Exposed β-strands pose a double chemical problem: their backbones need precisely aligned hydrogen-bond partners, while their side chains mix grease with charge. This site, on a T9SS type A sorting domain-containing protein from Fulvivirga kasyanovii, presented that problem to a nanobody. All structures and binding outcomes here were computed, and none was measured.

Target sequence: KSGELSVFPNPTSGVLNIKQDGRFSRITIYNLMGQVVLAKDIVFQNEVVMLSFLQPGQYILELTGKSESVKLNIQKHR

Starting nanobody: QVQLQESGGGLVQAGGSLRVSCAASGRTISDYNMAWFRQAPGKEREFLAAMLTSGIKVYGDSVRGRFTISRDYAKNSVDLQLDGLRPEDTAVYYCAAARGQFLTLRARGFDYWGQGTQVTVSS

Here is the predicted structure of the unmutated complex.
């Protein structure tokens, strides 16, 4: 049965929640220059990622599974 | 290859509901990641929701909890139920499709587009 992927809040002030059905095992966050600013393995269906160290701006969040990936925009505000 | 046609737009009062539908022809929707975007005047297209080929549903945070994506294989369509509508939801709603396992949930990540359906939410 199909699951759901949710990433919130977006915009975020420094806390990012990731809910998923276990198909993704890694997150990578890039700045707009393509540089990796965070990479983390995820093992739980509900993960909390702390981004307070990042400067405000736009970022790309990539979720990677065994044979698939999804990229989405994240806006970090103050 | 795949051709998309949106329908179901219209005028609705704040707090109301509307269902927009994306009928696909030429190919079955099961072969595509299907998504809904919207564009208000002067703004970039905003990602709303996607149904991945794997069956995973993804929602943009601005609409999470209010919008629900579903697919109807008999009608070869992907629908978006719009609940709790607000005036800021006023926009042209677009259906989009992309093949593959490596998807970017931005407008540039999708190859096929419908012409859009207008949703207007009055206060």
């Amino acid at each position: 049965k199909s699951g759901e992927l949710s990433v919130f809040p977006n915009p975020t002030s420094g806390v990012l929640n990731i809910k998923q059905d276990g198909r993704f095992s890694r997150i990578t966050i890039y700045n707009l220059m393509g540089q990796v600013v965070l990479a983390k393995d995820i093992v739980f269906q509900n993960e909390v990622v702390m981004l307070s160290f990042l400067q405000p701006g736009q970022y790309i969040l990539e979720l990677t599974g065994k044979s698939e990936s999804v990229k989405l925009n994240i806006q970090k505000h103050r | 290859q795949v051709q998309l046609q949106e329908s179901g737009g219209g005028l609705v009062q704040a707090g109301g509901s509307l269902r927009v539908s994306c009928a696909a022809s030429g190919r079955t929707i099961s072969d595509y990641n299907m998504a809904w975007f919207r564009q208000a005047p002067g703004k970039e297209r905003e990602f709303l929701a996607a149904m991945l080929t794997s069956g995973i549903k993804v929602y943009g945070d601005s609409v999470r909890g209010r919008f629900t994506i579903s697919r109807d294989y008999a009608k070869n369509s992907v629908d978006l139920q719009l609940d709790g509508l607000r005036p800021e939801d006023t926009a042209v709603y677009y259906c989009a499709a992309a093949r593959g396992q490596f998807l970017t949930l931005r407008a540039r990540g999708f190859d096929y587009w419908g012409q859009g359906t207008q949703v207007t939410v009055s206060s």

Numbering runs sequentially along each chain, without an antibody scheme. Mutations always refer to the binder. At the start, its CDR2 paired backbone to backbone with target G3 and L5, and its CDR3 with target S69 and K71. Mutations came in pairs, so neither partner alone could be credited or blamed.

## Round 1: positions 58 and 102

I'd call V58W with F102Y a heavy loser for predicted binding. In CDR2, V58 had rested on target L5, while F102 in CDR3 only grazed target S67, E68 and S69. Tryptophan may have been too bulky, but no reliable pose emerged to check this.

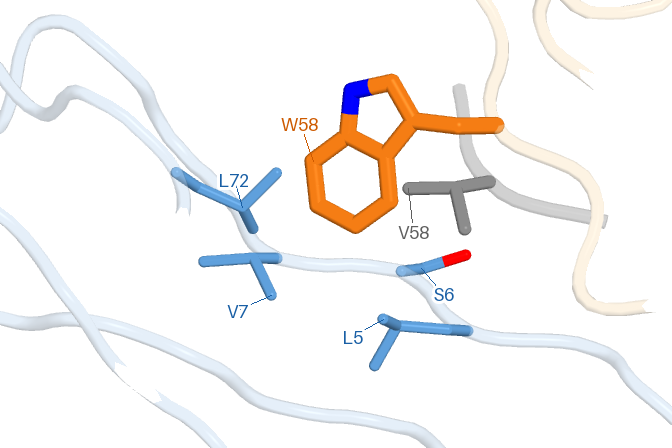
V58W near target L5, V7 and L72, with the old side chain gray, the new one orange and target residues blue. Here and below, any dashes link polar atoms that lie close in one sampled model; the description keeps to bonds found in a majority of the models.

## Round 2: positions 59 and 105

The sequence containing Y59E and L105I was predicted to bind far more loosely. Y59 had lain against target E4, which glutamate might repel. L105 had covered target V70 and L72, where isoleucine's earlier branch might fit poorly. The new placement was uncertain.

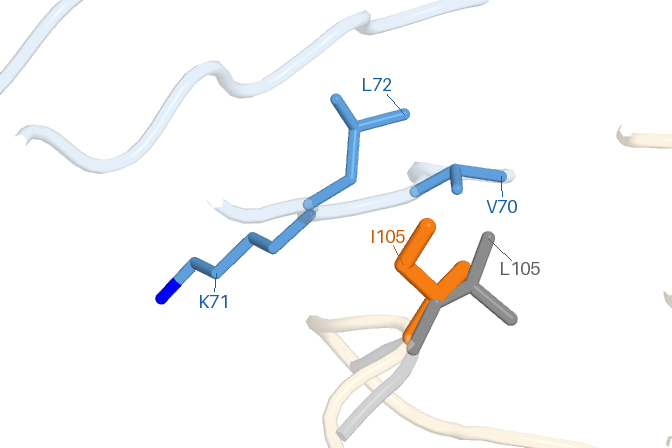
L105I overlaid on the earlier pose, near target V70, K71 and L72.

## Round 3: positions 103 and 105

The L103S, L105E mutant was expected to bind much less avidly than the working design. Both leucines had hydrogen-bonded to the target backbone at K71, and L103 also at S69. No dependable pose resulted; charge beside target V70 and L72 was plausibly costly.

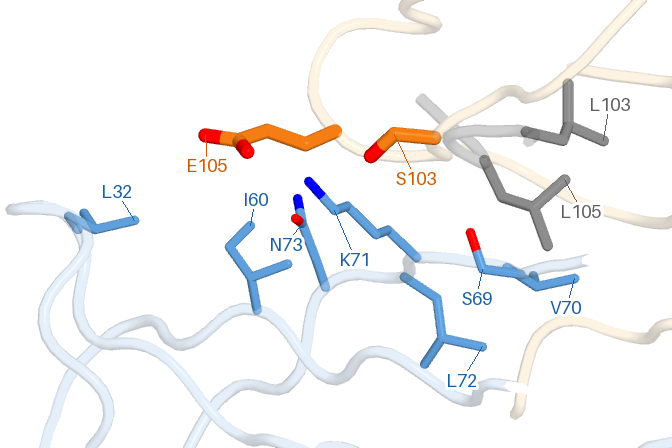
L103S and L105E overlaid on the earlier pose, near target I60 and S69 through N73.

## Round 4: positions 54 and 105

Applied to the working design, S54G and L105F strongly disfavored predicted binding. Glycine removed the hydroxyl of S54, a CDR2 residue hydrogen-bonded to target R23. Phenylalanine kept position 105 hydrophobic but changed its shape. The model could not place this variant convincingly.

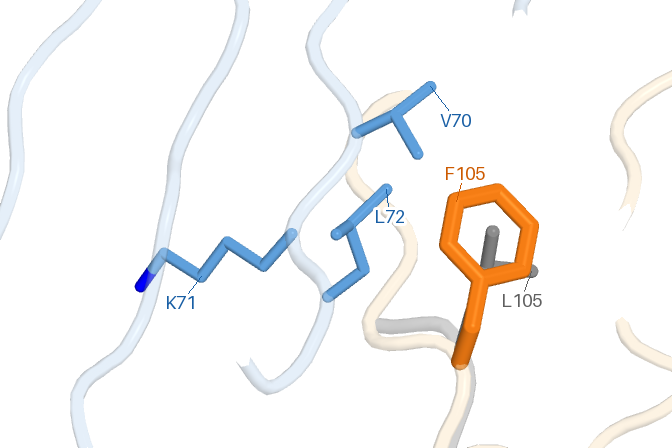
L105F overlaid on the earlier pose, near target V70, K71 and L72.

## Round 5: positions 54 and 101

S54N with Q101E gave much weaker computed binding, without a trustworthy pose. Q101 had leaned on target E68 and paired with the S69 backbone, so glutamate risked placing two acids together. Asparagine might not have reproduced serine's bonding geometry at target R23.

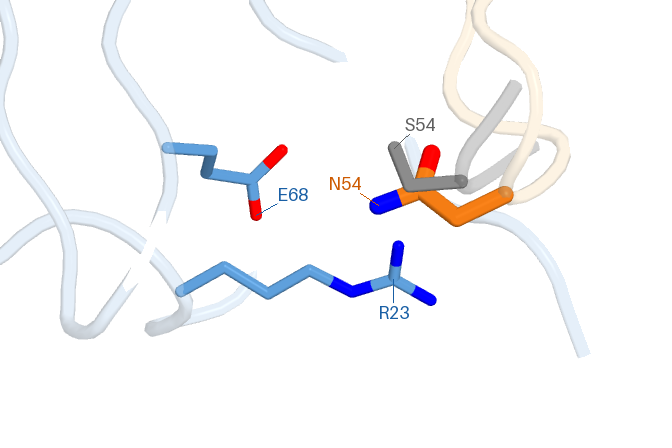
S54N overlaid on the earlier pose, near target R23 and E68.

## Round 6: positions 54 and 56

With S54N and I56P, the predicted interface was far worse, and its geometry unresolved. I56 had nestled against target R23 and F24. Proline restricts the backbone, and could have distorted the neighboring K57's pairing with target G3 and L5.

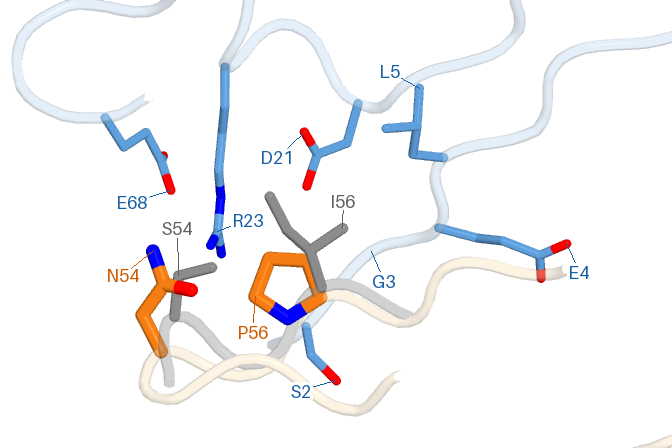
I56P and S54N overlaid on the earlier pose, near target S2 through L5, R23 and E68.

## Round 7: positions 55 and 106

I'd call G55K with R106L a winner for predicted binding, and this became the working design. G55 had only brushed the target; K55 lay against target K1 and S2 and gained a backbone hydrogen bond with G3, plausibly extending the strand pairing. At CDR3 position 106, leucine kept arginine's contact with target N73 while shedding its charge.

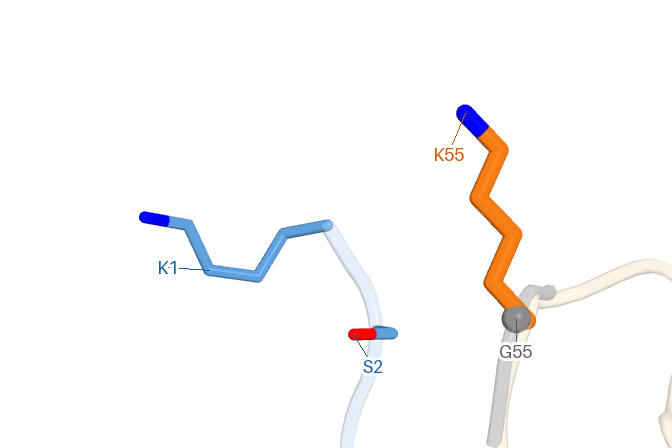
G55K beside target K1 and S2.

## Round 8: positions 57 and 101

The sequence containing K57T and Q101G was modelled as binding far more loosely, with no settled pose. Both original residues had paired with the target backbone, K57 at G3 and L5, and Q101 at S69. Glycine may have loosened CDR3, besides removing the side chain that met target E68.

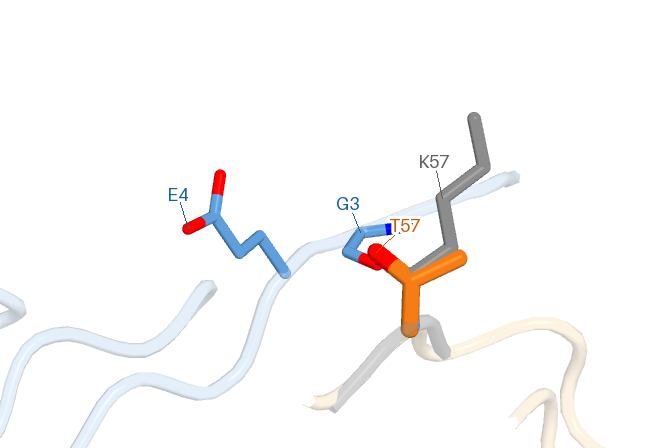
K57T beside target G3 and E4.

## Round 9: positions 54 and 106

The S54G, L106E mutant was expected to bind much less avidly. S54 now hydrogen-bonded to target R23 and E68, and glycine could offer only backbone. Glutamate put charge where L106 had touched target N73. Without a credible pose, either explanation remained conjecture.

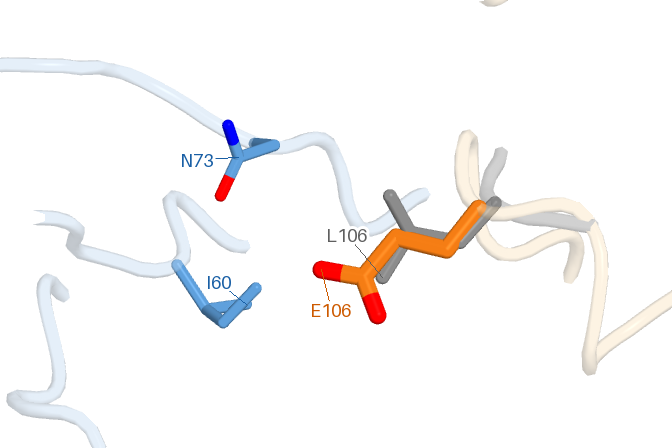
L106E overlaid on the earlier pose, near target I60 and N73.

## Round 10: positions 55 and 102

Applied to the working design, K55W and F102L strongly disfavored predicted binding. A rigid indole replaced the flexible lysine beside target K1 and S2, and leucine replaced a ring that now rested on target E68. No reliable complex showed which mattered.

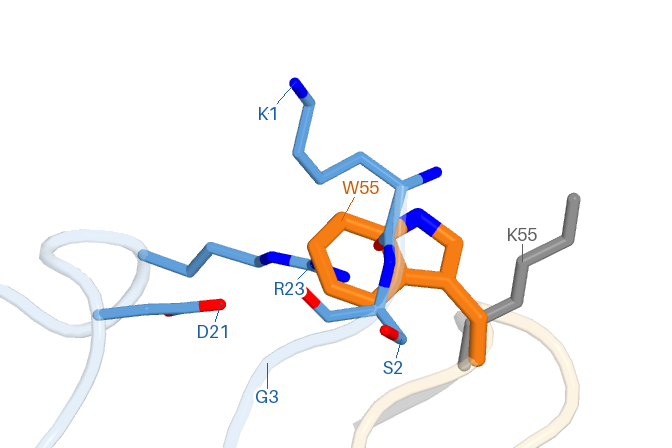
K55W overlaid on the earlier pose, near target K1, S2, G3, D21 and R23.

## Round 11: positions 58 and 103

V58T with L103R gave much weaker computed binding, in a different pose. T58 traded valine's contact with target L5 for hydrogen bonds to N10 and the V7 backbone. R103 lost the pairing with target S69 and K71, only skimming Q58 and N73. The new polar contacts apparently could not compensate.

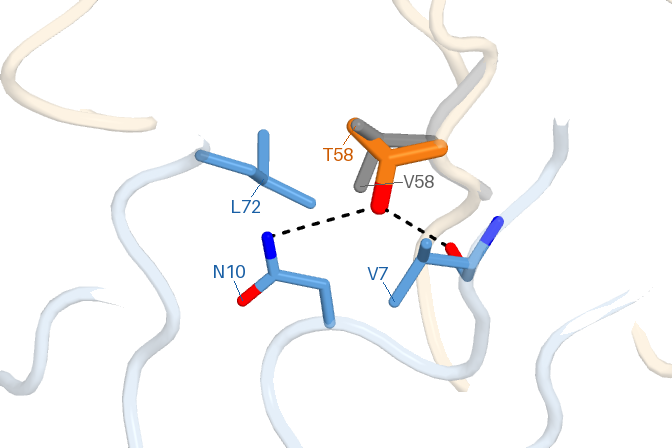
V58T near target V7, N10 and L72, with the old binder overlaid on the new pose.

## Round 12: positions 57 and 104

With K57T and T104F, the predicted interface was far worse. T57 kept its backbone pairing and added a hydrogen bond to target G3, while F104 reached target I60 as well as K71. Elsewhere, binder I56, D61 and F102 lost their packing against target E4, N10 and E68, respectively, perhaps outweighing those gains.

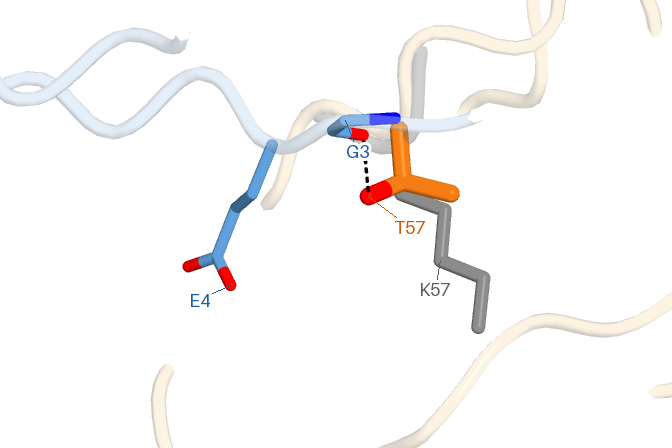
K57T next to target G3 and E4.

## Round 13: positions 57 and 59

I'd call K57W with Y59N a heavy loser for predicted binding. Tryptophan added bulk where K57 paired with target G3 and L5, and asparagine removed the ring lying on target E4. Either could have unsettled CDR2, but the pose was too uncertain to say.

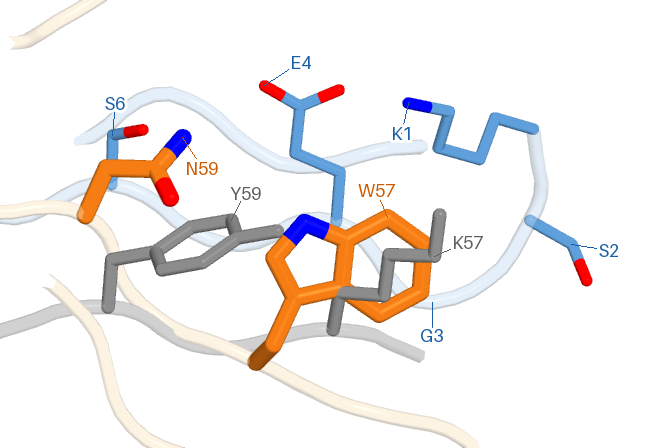
K57W and Y59N near target K1 through E4 and S6.

## Round 14: positions 56 and 106

The sequence containing I56L and L106F was predicted to bind more tightly, and became the working design. L56 kept isoleucine's contacts with target E4, R23 and F24 and added G3 and L5. F106 spread beyond target N73 onto the nonpolar I60 and L72. Better hydrophobic coverage probably outweighed binder D61's lost packing on target N10.

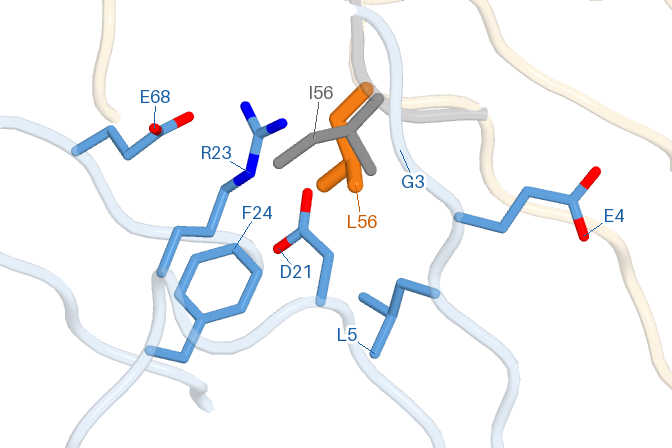
I56L among target G3, E4, L5, R23 and F24.

## Round 15: positions 56 and 106

The L56I, F106N mutant was expected to bind much less avidly. Isoleucine gave up target G3 and L5, while the small, polar N106 left target I60 and L72 and scarcely reached N73. Binder S54 also lost a hydrogen bond to target R23.

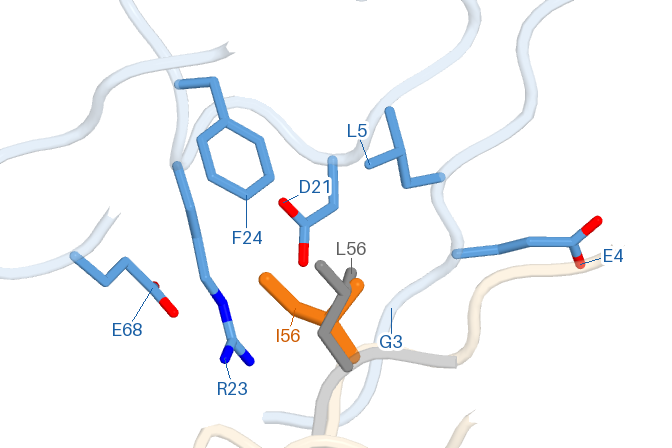
L56I among target G3, E4, L5, R23 and F24.

## Round 16: positions 103 and 106

Applied to the working design, L103F and F106P strongly disfavored predicted binding. F103 settled on target V70 and L72, keeping its backbone bond to K71 but not S69, and P106 made no lasting contact. Binder Q101 lost target E68 and S69, suggesting CDR3 had slipped. Binder K57 gained packing on target E4, but S54 lost its backbone bond to R23.

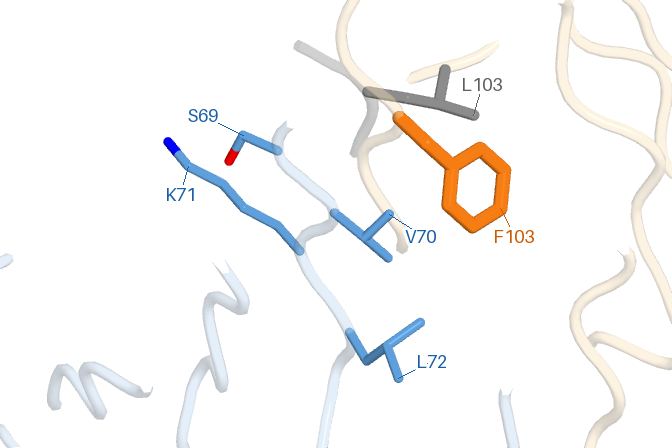
L103F beside target S69 through L72.

## Round 17: positions 57 and 102

K57R with F102L gave much weaker computed binding. R57 preserved the backbone pairing and added a hydrogen bond to target S2. However, L102 and Q101 both left target E68, and binder S54 lost its bonds to target R23. The ring at 102 may have braced this region.

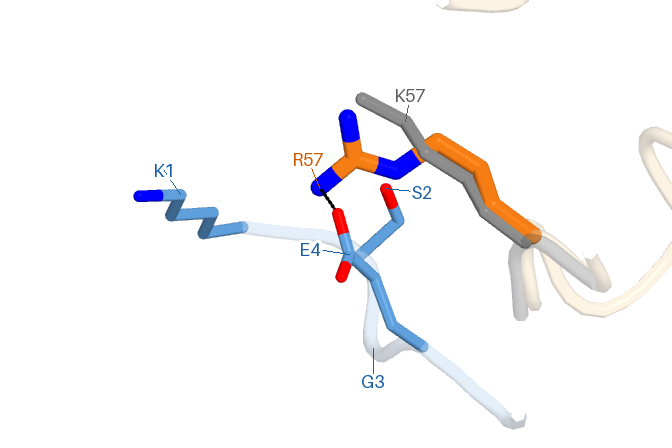
R57, from K57R, beside target K1 through E4.

## Round 18: positions 56 and 105

With L56I and L105G, the predicted interface was far worse, and the pose shifted. I56 retained only target F24, while G105 lost target V70, K71 and L72, suggesting leucine had anchored CDR3. Binder L52 and F102 picked up target V70 and K71, but S54 lost its hydrogen bonds and binder R64 approached the like-charged target K19.

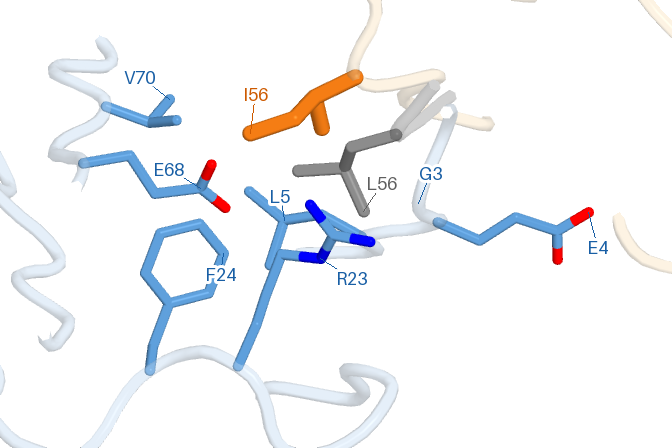
L56I near target G3, E4, L5, R23, F24, E68 and V70.

## Round 19: positions 56 and 106

I'd call L56I with F106Y a heavy loser for predicted binding. I56 again surrendered target G3 and L5, and binder S54 lost a bond to target R23. Y106 touched only target N73, perhaps because its hydroxyl was unwelcome beside I60 and L72.

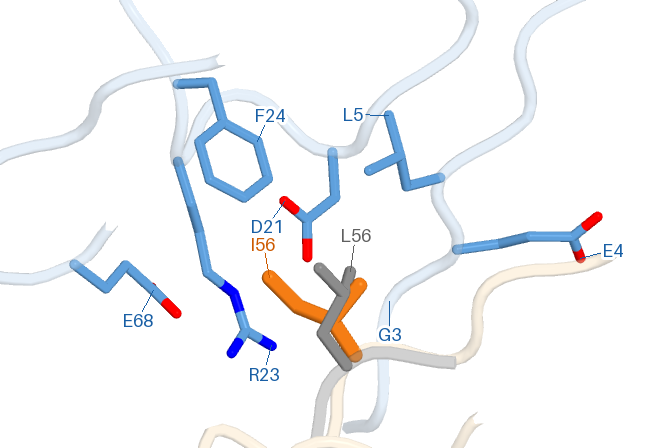
L56I near target G3, E4, L5, R23 and F24.

## What the target wants

The best design came from round 14 and carried G55K, I56L and R106F. Its predicted binding was far better than the starting nanobody's, with moderate confidence in the modelled interface.

Final sequence: QVQLQESGGGLVQAGGSLRVSCAASGRTISDYNMAWFRQAPGKEREFLAAMLTSKLKVYGDSVRGRFTISRDYAKNSVDLQLDGLRPEDTAVYYCAAARGQFLTLFARGFDYWGQGTQVTVSS

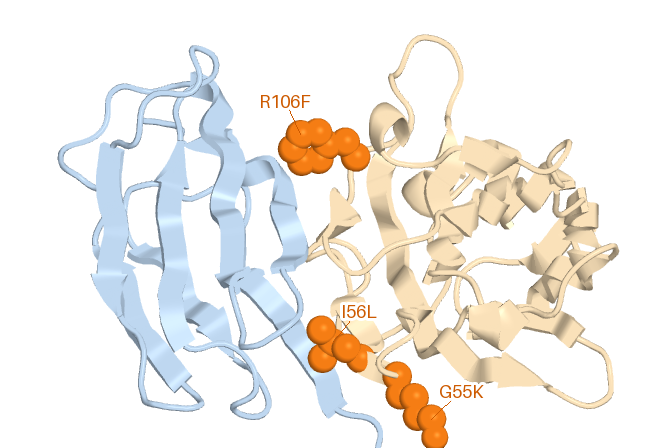
The final complex, with the target pale blue, the binder pale orange and side chains changed from the start as orange spheres.

The predictions favored backbone pairing at both strands: binder K57 with target G3 and L5, and binder Q101, L103 and L105 with target S69 and K71. Around these, they favored well-fitted hydrophobic side chains: L56 against target L5, R23 and F24; V58 on L5; L105 on V70 and L72; and F106 across I60, L72 and N73. They also favored lysine at 55, small polar S54 beside target R23 and E68, and rings at 59 and 102 against target E4 and E68. Framework D61 and R64 met target F8 through N10 and were never varied.

Within the limits of paired mutations, the predictions argued against replacing S54 or L105, putting polar side chains at 106, introducing proline or glycine along the paired segments, and buying one new contact at the cost of several established ones.